Researcher: The target is elongation factor Tu from Microbacterium.

Target sequence: MGLFRRAERVAQPHPAAAGPFRFEVDDVFVITFRGPVFTGRVASGSIAQGAAVVLEREGGNLSGVVKEINVRRRKRDMTTAGDEAGLMIDGIGVDDLPLRPTGDGHVIDSAALRGAVIRAV

Starting nanobody, numbered sequentially: QVQLVETGGGLVQAGGSLRLSCVASGGTSSIDVIGWFRQAPGKERDFVAGIDLDSDRTYYQDSVKGRFTISRDNAKNTVYLQMNSLKPEDTAVYYCKAETFWVDGRWSLRIVWGRGTLVTVSS

The two are predicted to dock like this:
């Protein structure tokens, strides 16, 4: 298998990928018709589409299921520590979150999401 | 940069039809959503119809359901609004709007509007 070993090392998992899933929310956008997209960074662990998650935030927790994962504008089946990702979560909609207008669009009020984390159930 | 140009507006009698075109240029593969909005004189800009370019799912204001159809032609980078059974209350400037979710290598929302095309429906 010489050709398949051209990269002399198999890509190693991010050191934190084995830990519990933790996604640190940087921002939340509302894309018309798609609802909220939670953008941020996977600090540890991994998660796949269809997994049950909890958004932990000031004001309480919201439960949902990962509907879609985007990494660098590409849909993925999963995301892992070190990724910057966008997550769409079934069960957490616009009506569950405070909004503020920005130009002609909307974002979630960032003060209400300060320190918010998405964890696996 | 994404640019949008609307065409196809004009004067039409009630009960008539028009087809509006929204031609997109400049980085069009990055557009996530295109919608049609309209603004009558002295009123706020109102949603008419939209299309999610990833899923092809379409959305309509209740007042236009069954009369208006949004569609796309990817080869022409164009989104259409077929307007049938037009009523005088459909008179407005119609605007095309694009939402782009990924800008300059980062998560960001950019909104682009066209300049609008006037539709006048006479009784």
């Amino acid at each position: 298998m010489g050709l398949f070993r051209r990269a002399e090392r198999v890509a190693q998992p991010h050191p934190a990928a084995a830990g519990p899933f933790r996604f640190e929310v940087d921002d939340v956008f509302v894309i018309t018709f798609r609802g909220p997209v939670f953008t941020g960074r996977v600090a540890s662990g991994s998660i796949a589409q269809g997994a049950a998650v909890v958004l932990e935030r000031e004001g309480g927790n919201l439960s949902g299921v990962v509907k879609e994962i985007n990494v660098r504008r590409r849909k993925r089946d999963m995301t892992t520590a070190g990724d910057e990702a966008g997550l769409m979560i079934d069960g957490i909609g616009v009506d569950d979150l405070p909004l503020r207008p920005t130009g002609d669009g909307h974002v979630i009020d960032s003060a209400a999401l300060r320190g918010a984390v998405i964890r696996a159930v | 940069q994404v640019q949008l140009v609307e065409t196809g507006g004009g004067l039409v009698q009630a009960g008539g039809s028009l087809r509006l075109s929204c031609v997109a240029s400049g980085g069009t593969s990055s557009i996530d959503v295109i919608g049609w909005f309209r603004q009558a004189p002295g009123k706020e800009r109102d949603f008419v119809a939209g299309i999610d370019l990833d899923s092809d799912r379409t959305y309509y204001q209740d007042s236009v359901k069954g009369r208006f159809t949004i569609s796309r032609d990817n080869a022409k980078n164009t989104v259409y609004l077929q307007m049938n059974s037009l009523k005088p209350e459909d008179t407005a400037v119609y605007y095309c709007k694009a939402e782009t979710f990924w800008v300059d290598g980062r998560w960001s929302l950019r909104i682009v509007w066209g300049r609008g095309t006037l539709v006048t429906v006479s009784s």

Modeller: All structures and binding changes here come from a model's predictions, not from measurements.

Researcher: The first round changes the binder's Tyr59 to Glu and Glu99 to Arg. Tyr59, in CDR2, rests against target Phe33, while Glu99, in CDR3, hydrogen-bonds to target Thr32. What happens?

Modeller: Predicted affinity decreases sharply, and no reliable binding mode emerges. Losing aromatic packing or reversing a charge near target Arg34 could each be responsible.

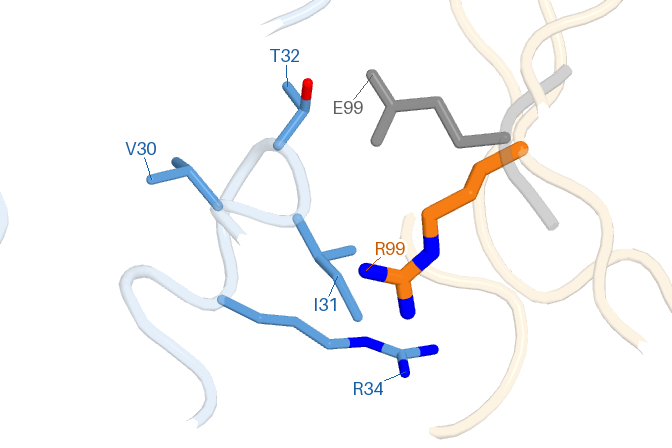
Glu99 to Arg, overlaid on the earlier pose near target Thr32 and Arg34, with the old side chain gray, the new orange and target residues blue. Each close-up shows one of several predicted models, with close polar atoms joined by dashes; the text goes by what most predictions agree on, which may be fewer bonds.

Researcher: What about Asp52 to Phe with Asp54 to Glu? These CDR2 aspartates form salt bridges with target Arg34 and Lys75, respectively.

Modeller: The pair is predicted to be very damaging, leaving the placement uncertain. Phenylalanine cannot replace a salt bridge, though glutamate's extra length may also matter.

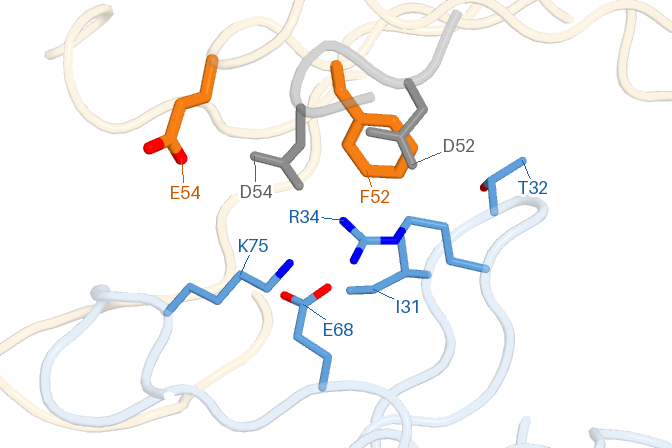
Asp52 to Phe and Asp54 to Glu, with target Arg34, Glu68 and Lys75.

Researcher: And Gly50 to Glu? This CDR2 glycine just grazes target Phe33.

Modeller: Predicted affinity is far lower, without a dependable pose. Glycine probably leaves room for the target's ring, which a charged side chain would crowd.

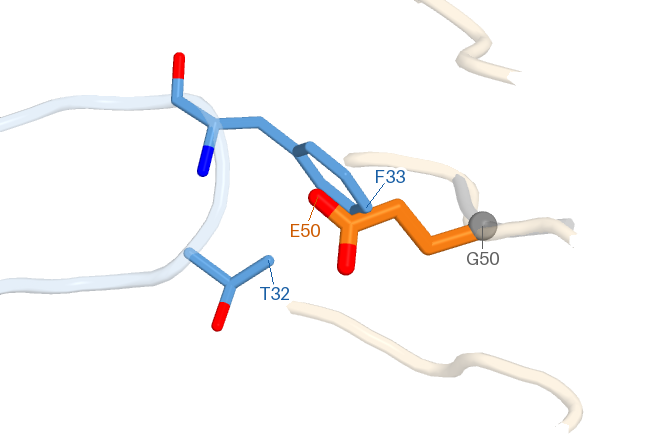
Gly50 to Glu, overlaid on the earlier pose beside target Thr32 and Phe33.

Researcher: Next come Asp52 to Tyr, Tyr59 to Trp and Trp107 to Ala. The first two contact target Arg34 and Phe33; Trp107, in CDR3, covers target Thr39, Asn70, Ala85 and Gly86.

Modeller: Predicted affinity decreases steeply, and the model cannot settle on a complex. A salt bridge disappears and two packing residues change size, so the cause is unresolved.

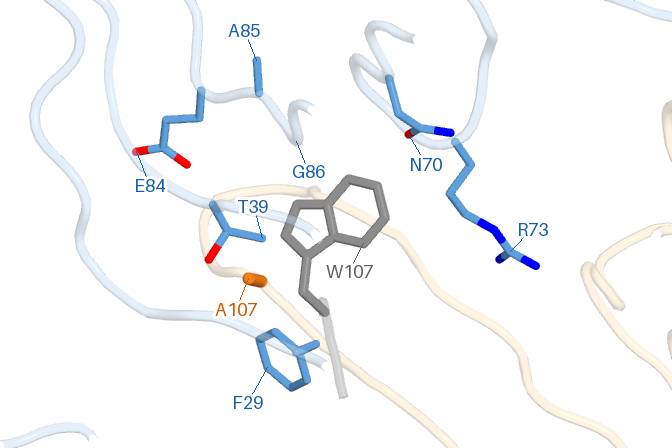
Trp107 to Ala, near target Thr39, Asn70, Ala85 and Gly86.

Researcher: How about Val33 to Trp, Glu99 to Thr and Trp102 to Glu? Val33, in CDR1, touches target Phe33, Glu99 bonds to target Thr32, and CDR3's Trp102 lies against target Arg72 and Arg73.

Modeller: Together they are predicted to be highly damaging, with no trustworthy pose. Crowding Phe33, shortening a hydrogen-bonding side chain and removing a ring are all plausible causes.

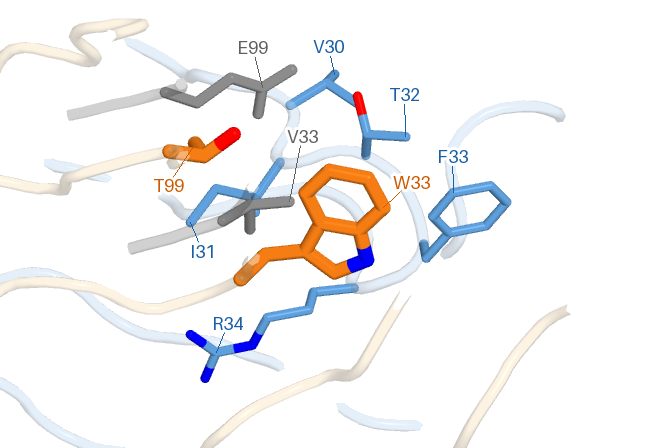
Val33 to Trp and Glu99 to Thr, with target Thr32, Phe33 and Arg34.

Researcher: Take Asp54 to Asn alone. The aspartate pairs with target Lys75 but also sits near the negative target Glu68.

Modeller: Predicted affinity is lower, and the docking becomes uncertain. Asparagine keeps the size without the charge, suggesting that attraction to Lys75 outweighs repulsion from Glu68.

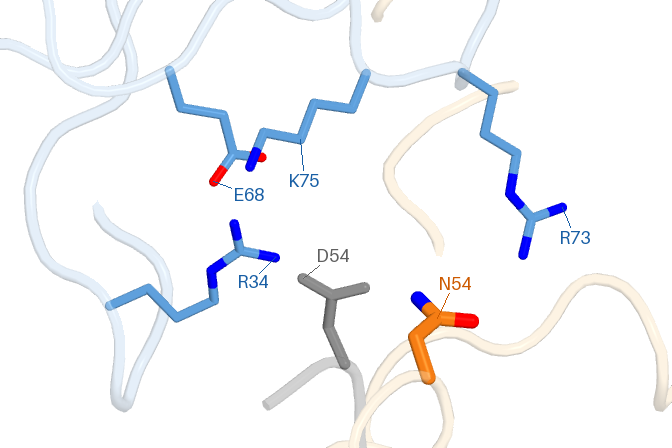
Asp54 to Asn, with target Glu68 and Lys75.

Researcher: Now Asp54 to Tyr, Tyr59 to Ile and Trp107 to Arg, at the contacts with target Lys75, Phe33 and the Thr39 patch?

Modeller: There is a large decrease in predicted affinity and no credible placement. Losing Asp54's charge probably contributes, although two aromatic rings go with it. The starting design remains the running best.

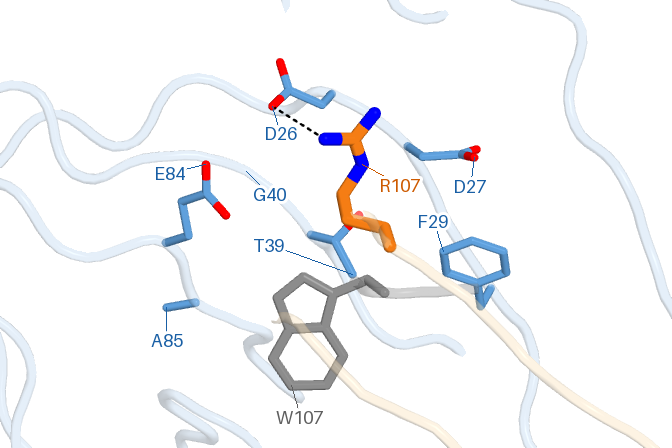
Trp107 to Arg, near target Asp27, Phe29, Thr39 and Glu84.

Researcher: What does Ser30 to Tyr do? This CDR1 serine only brushes target Arg73.

Modeller: Predicted affinity increases, making this the running best. Tyr30 nestles against the target's N-terminal Met1, Gly2, Leu3 and Arg5. Binder Ile31 gains packing and a backbone hydrogen bond with target Leu3, and binder Ile34 meets target Phe4. The ring seems to offer that tail a surface to settle on.

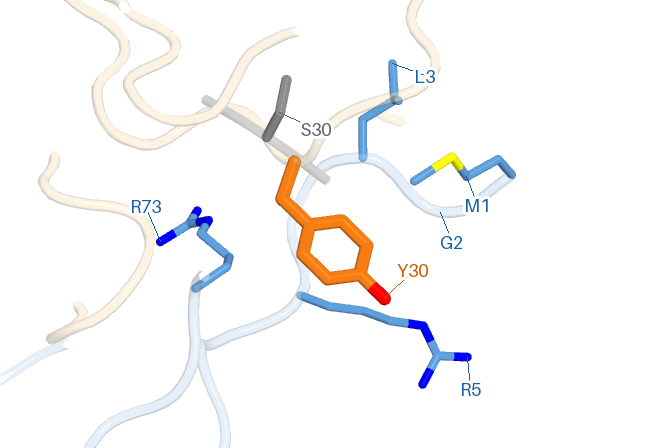
Ser30 to Tyr, with target Met1, Gly2, Leu3, Arg5 and Arg73.

Researcher: From there, consider Gly27 to Pro, Tyr30 to Ile and Ile31 to Asn, all in CDR1. Gly27 skims target Met1 and Leu3, while the others hold the tail.

Modeller: Predicted affinity decreases, so these are dropped. Pro27 makes no lasting contact, Ile30 lies against target Arg5 and Arg73, and Asn31 touches target Phe4 instead of Leu3. A looser hold on the tail or a stiffer loop might explain it.

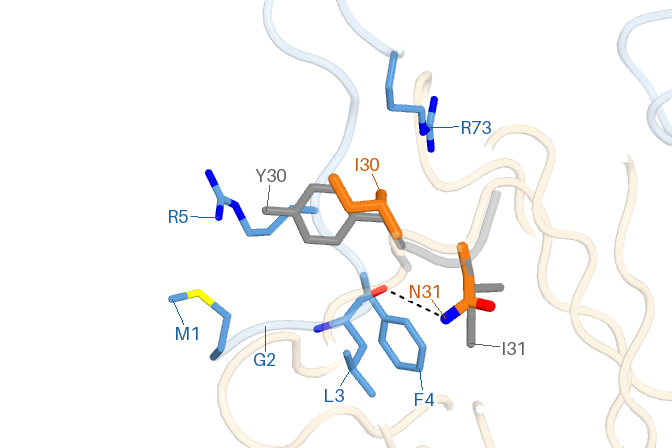
Tyr30 to Ile and Ile31 to Asn, with target Leu3, Phe4, Arg5 and Arg73.

Researcher: Then Asp32 to Asn, Asp56 to Gly and Trp107 to Tyr? CDR1's Asp32 forms salt bridges with target Arg34 and Arg73, CDR2's Asp56 pairs with target Arg6, and Trp107 covers the Thr39 patch.

Modeller: Predicted affinity is much lower. Asn32 still contacts Arg34, but the salt bridges at both positions vanish, and Tyr30 loses much of the tail. Tyr107 adds hydrogen bonds to the target backbone from Asn70 through Arg73, which apparently cannot offset those losses.

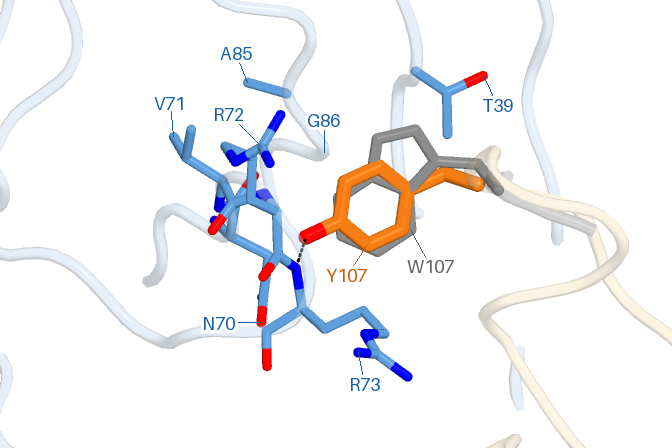
Trp107 to Tyr, with target Thr39 and Asn70 through Arg73.

Researcher: What of Tyr30 to Asp, Val33 to Thr and Asp56 to Gly? They currently meet the target's tail, Phe33 and Arg6, respectively.

Modeller: This set is predicted to be severely damaging. Thr33 still touches Phe33, but Asp30 makes only a backbone hydrogen bond to target Arg73, Gly56 makes no lasting contact, and binder Ile31 releases target Leu3. Weaker tail contacts may be responsible, though no mutation is isolated.

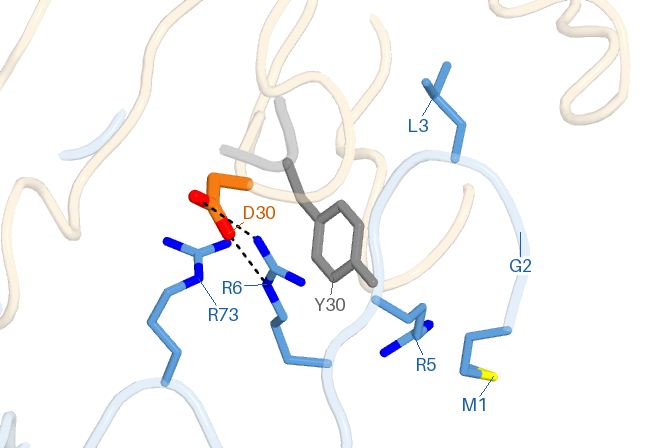
Tyr30 to Asp, with target Leu3, Arg5, Arg6 and Arg73.

Researcher: And just Tyr30 to His, replacing the ring against target Met1, Gly2, Leu3 and Arg5?

Modeller: It is predicted to be tolerated, with little change, and Tyr30 stays. His30 leans on target Arg5 and Arg73 and hydrogen-bonds to the latter, while binder Ile31 picks up target Phe4. One set of contacts seems to substitute for another.

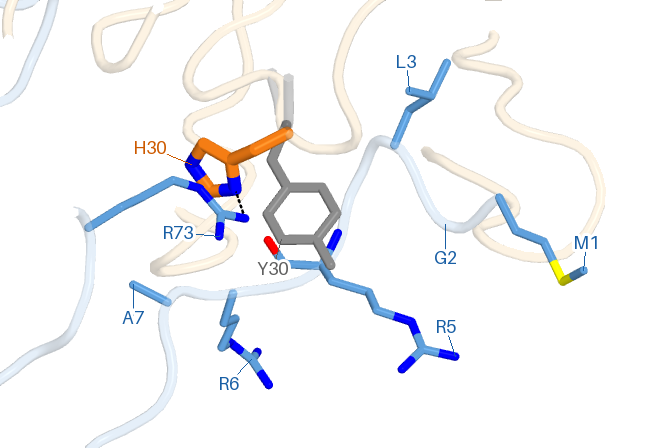
Tyr30 to His, with target Leu3, Arg5 and Arg73.

Researcher: Suppose we take Tyr30 to Met, Thr100 to Ile and Trp107 to Pro. Tyr30 holds the tail, CDR3's Thr100 has no persistent target contact, and Trp107 spans target Thr39, Asn70, Ala85 and Gly86.

Modeller: Predicted affinity is higher, and all three enter the running best. Met30 lies along target Arg5 and Arg73, Ile100 stays off the target, and Pro107 meets target Thr39 and Glu84. Binder Phe101 now reaches target Asn70. Proline may help shape CDR3, but the credit cannot be divided. Evidently the predictions do not require tryptophan at 107.

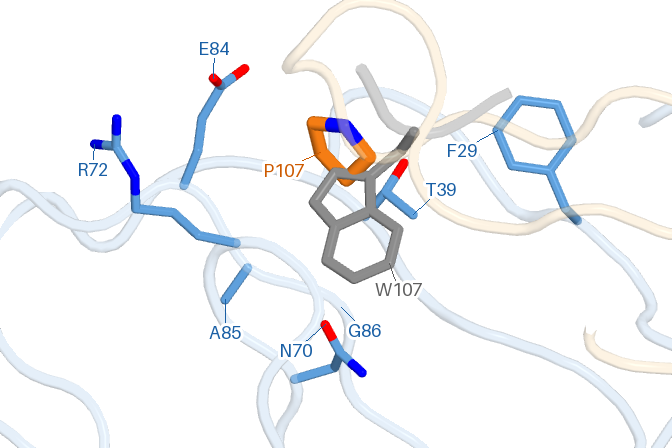
Trp107 to Pro, with target Thr39, Asn70, Glu84 and Ala85.

Researcher: How does Ile34 to Met fare? In this design, that CDR1 isoleucine has no consistent target partner.

Modeller: Predicted affinity is essentially unchanged, so isoleucine stays. Met34 reaches target Phe4, but that contact appears to add little.

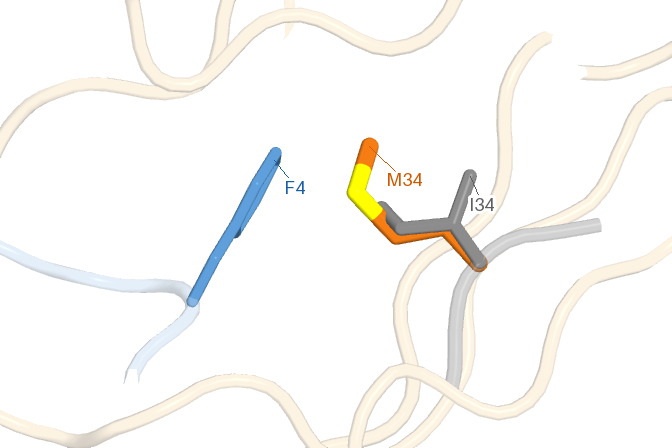
Ile34 to Met, beside target Phe4.

Researcher: What about Gly26 to Ile with Val33 to Ile? In CDR1, Gly26 lightly touches target Leu3, and Val33 sits against target Phe33.

Modeller: The pair is predicted to be advantageous and becomes the running best. Ile26 has no stable contact, while Ile33 spreads across target Ile31, Thr32 and Phe33. Binder Asp32 regains its salt bridge with target Arg73, though some tail contacts go. A slightly larger hydrophobic side chain probably fits better at 33, but neither mutation appears alone.

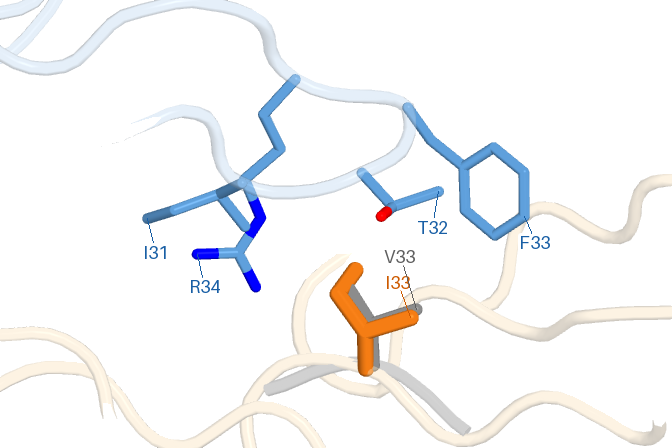
Val33 to Ile, with target Ile31, Thr32, Phe33 and Arg34.

Researcher: And Trp102 to Tyr? The tryptophan now covers target Asn70, Val71, Arg72, Arg73 and Ala85.

Modeller: Predicted affinity decreases, so tryptophan stays. Tyr102 keeps no sustained contact, and binder Phe101 and Pro107 lose target Asn70 and Glu84, respectively. The broader indole ring probably anchors CDR3 against this loop.

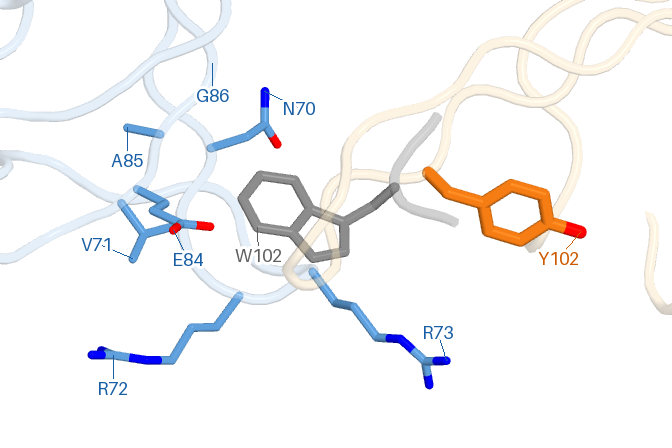
Trp102 to Tyr, with target Asn70 through Arg73 and Ala85.

Researcher: Which design is best overall?

Modeller: The one combining Gly26 to Ile, Ser30 to Met, Val33 to Ile, Thr100 to Ile and Trp107 to Pro. Its predicted affinity is far higher than the starting design's, and its modelled interface is confident.

Final sequence: QVQLVETGGGLVQAGGSLRLSCVASIGTSMIDIIGWFRQAPGKERDFVAGIDLDSDRTYYQDSVKGRFTISRDNAKNTVYLQMNSLKPEDTAVYYCKAEIFWVDGRPSLRIVWGRGTLVTVSS

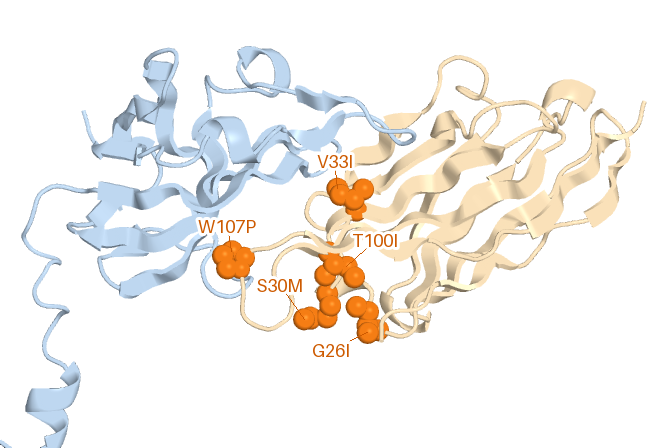
The whole final complex, with the target pale blue, the binder pale orange and side chains that differ from the start as orange spheres.

Researcher: What does this target want from a binder?

Modeller: The predictions favor acidic residues facing its positive charges: Asp32 and Asp52 at target Arg34, Asp32 also at Arg73, and Asp54 at Lys75. They favor hydrophobic Ile33, Phe47 and Tyr59 around target Phe33, with Gly50 leaving room and Glu99 hydrogen-bonding to target Thr32.

In CDR3, they favor Trp102 against the target's Asn70 to Arg73 stretch, Phe101 over target Ile31, Val37 and Thr39, and Leu109 on target Phe29. Position 107 accommodates tryptophan or proline. Position 30 accommodates tyrosine, histidine or methionine, and the target's tail is absent from the final design's main contacts.

They argue against neutralizing Asp54, putting a bulky charge at 50 or shrinking Trp102. Replacing Asp32, Asp52, Tyr59 or Glu99 also looks risky, although that evidence comes only from combined mutations.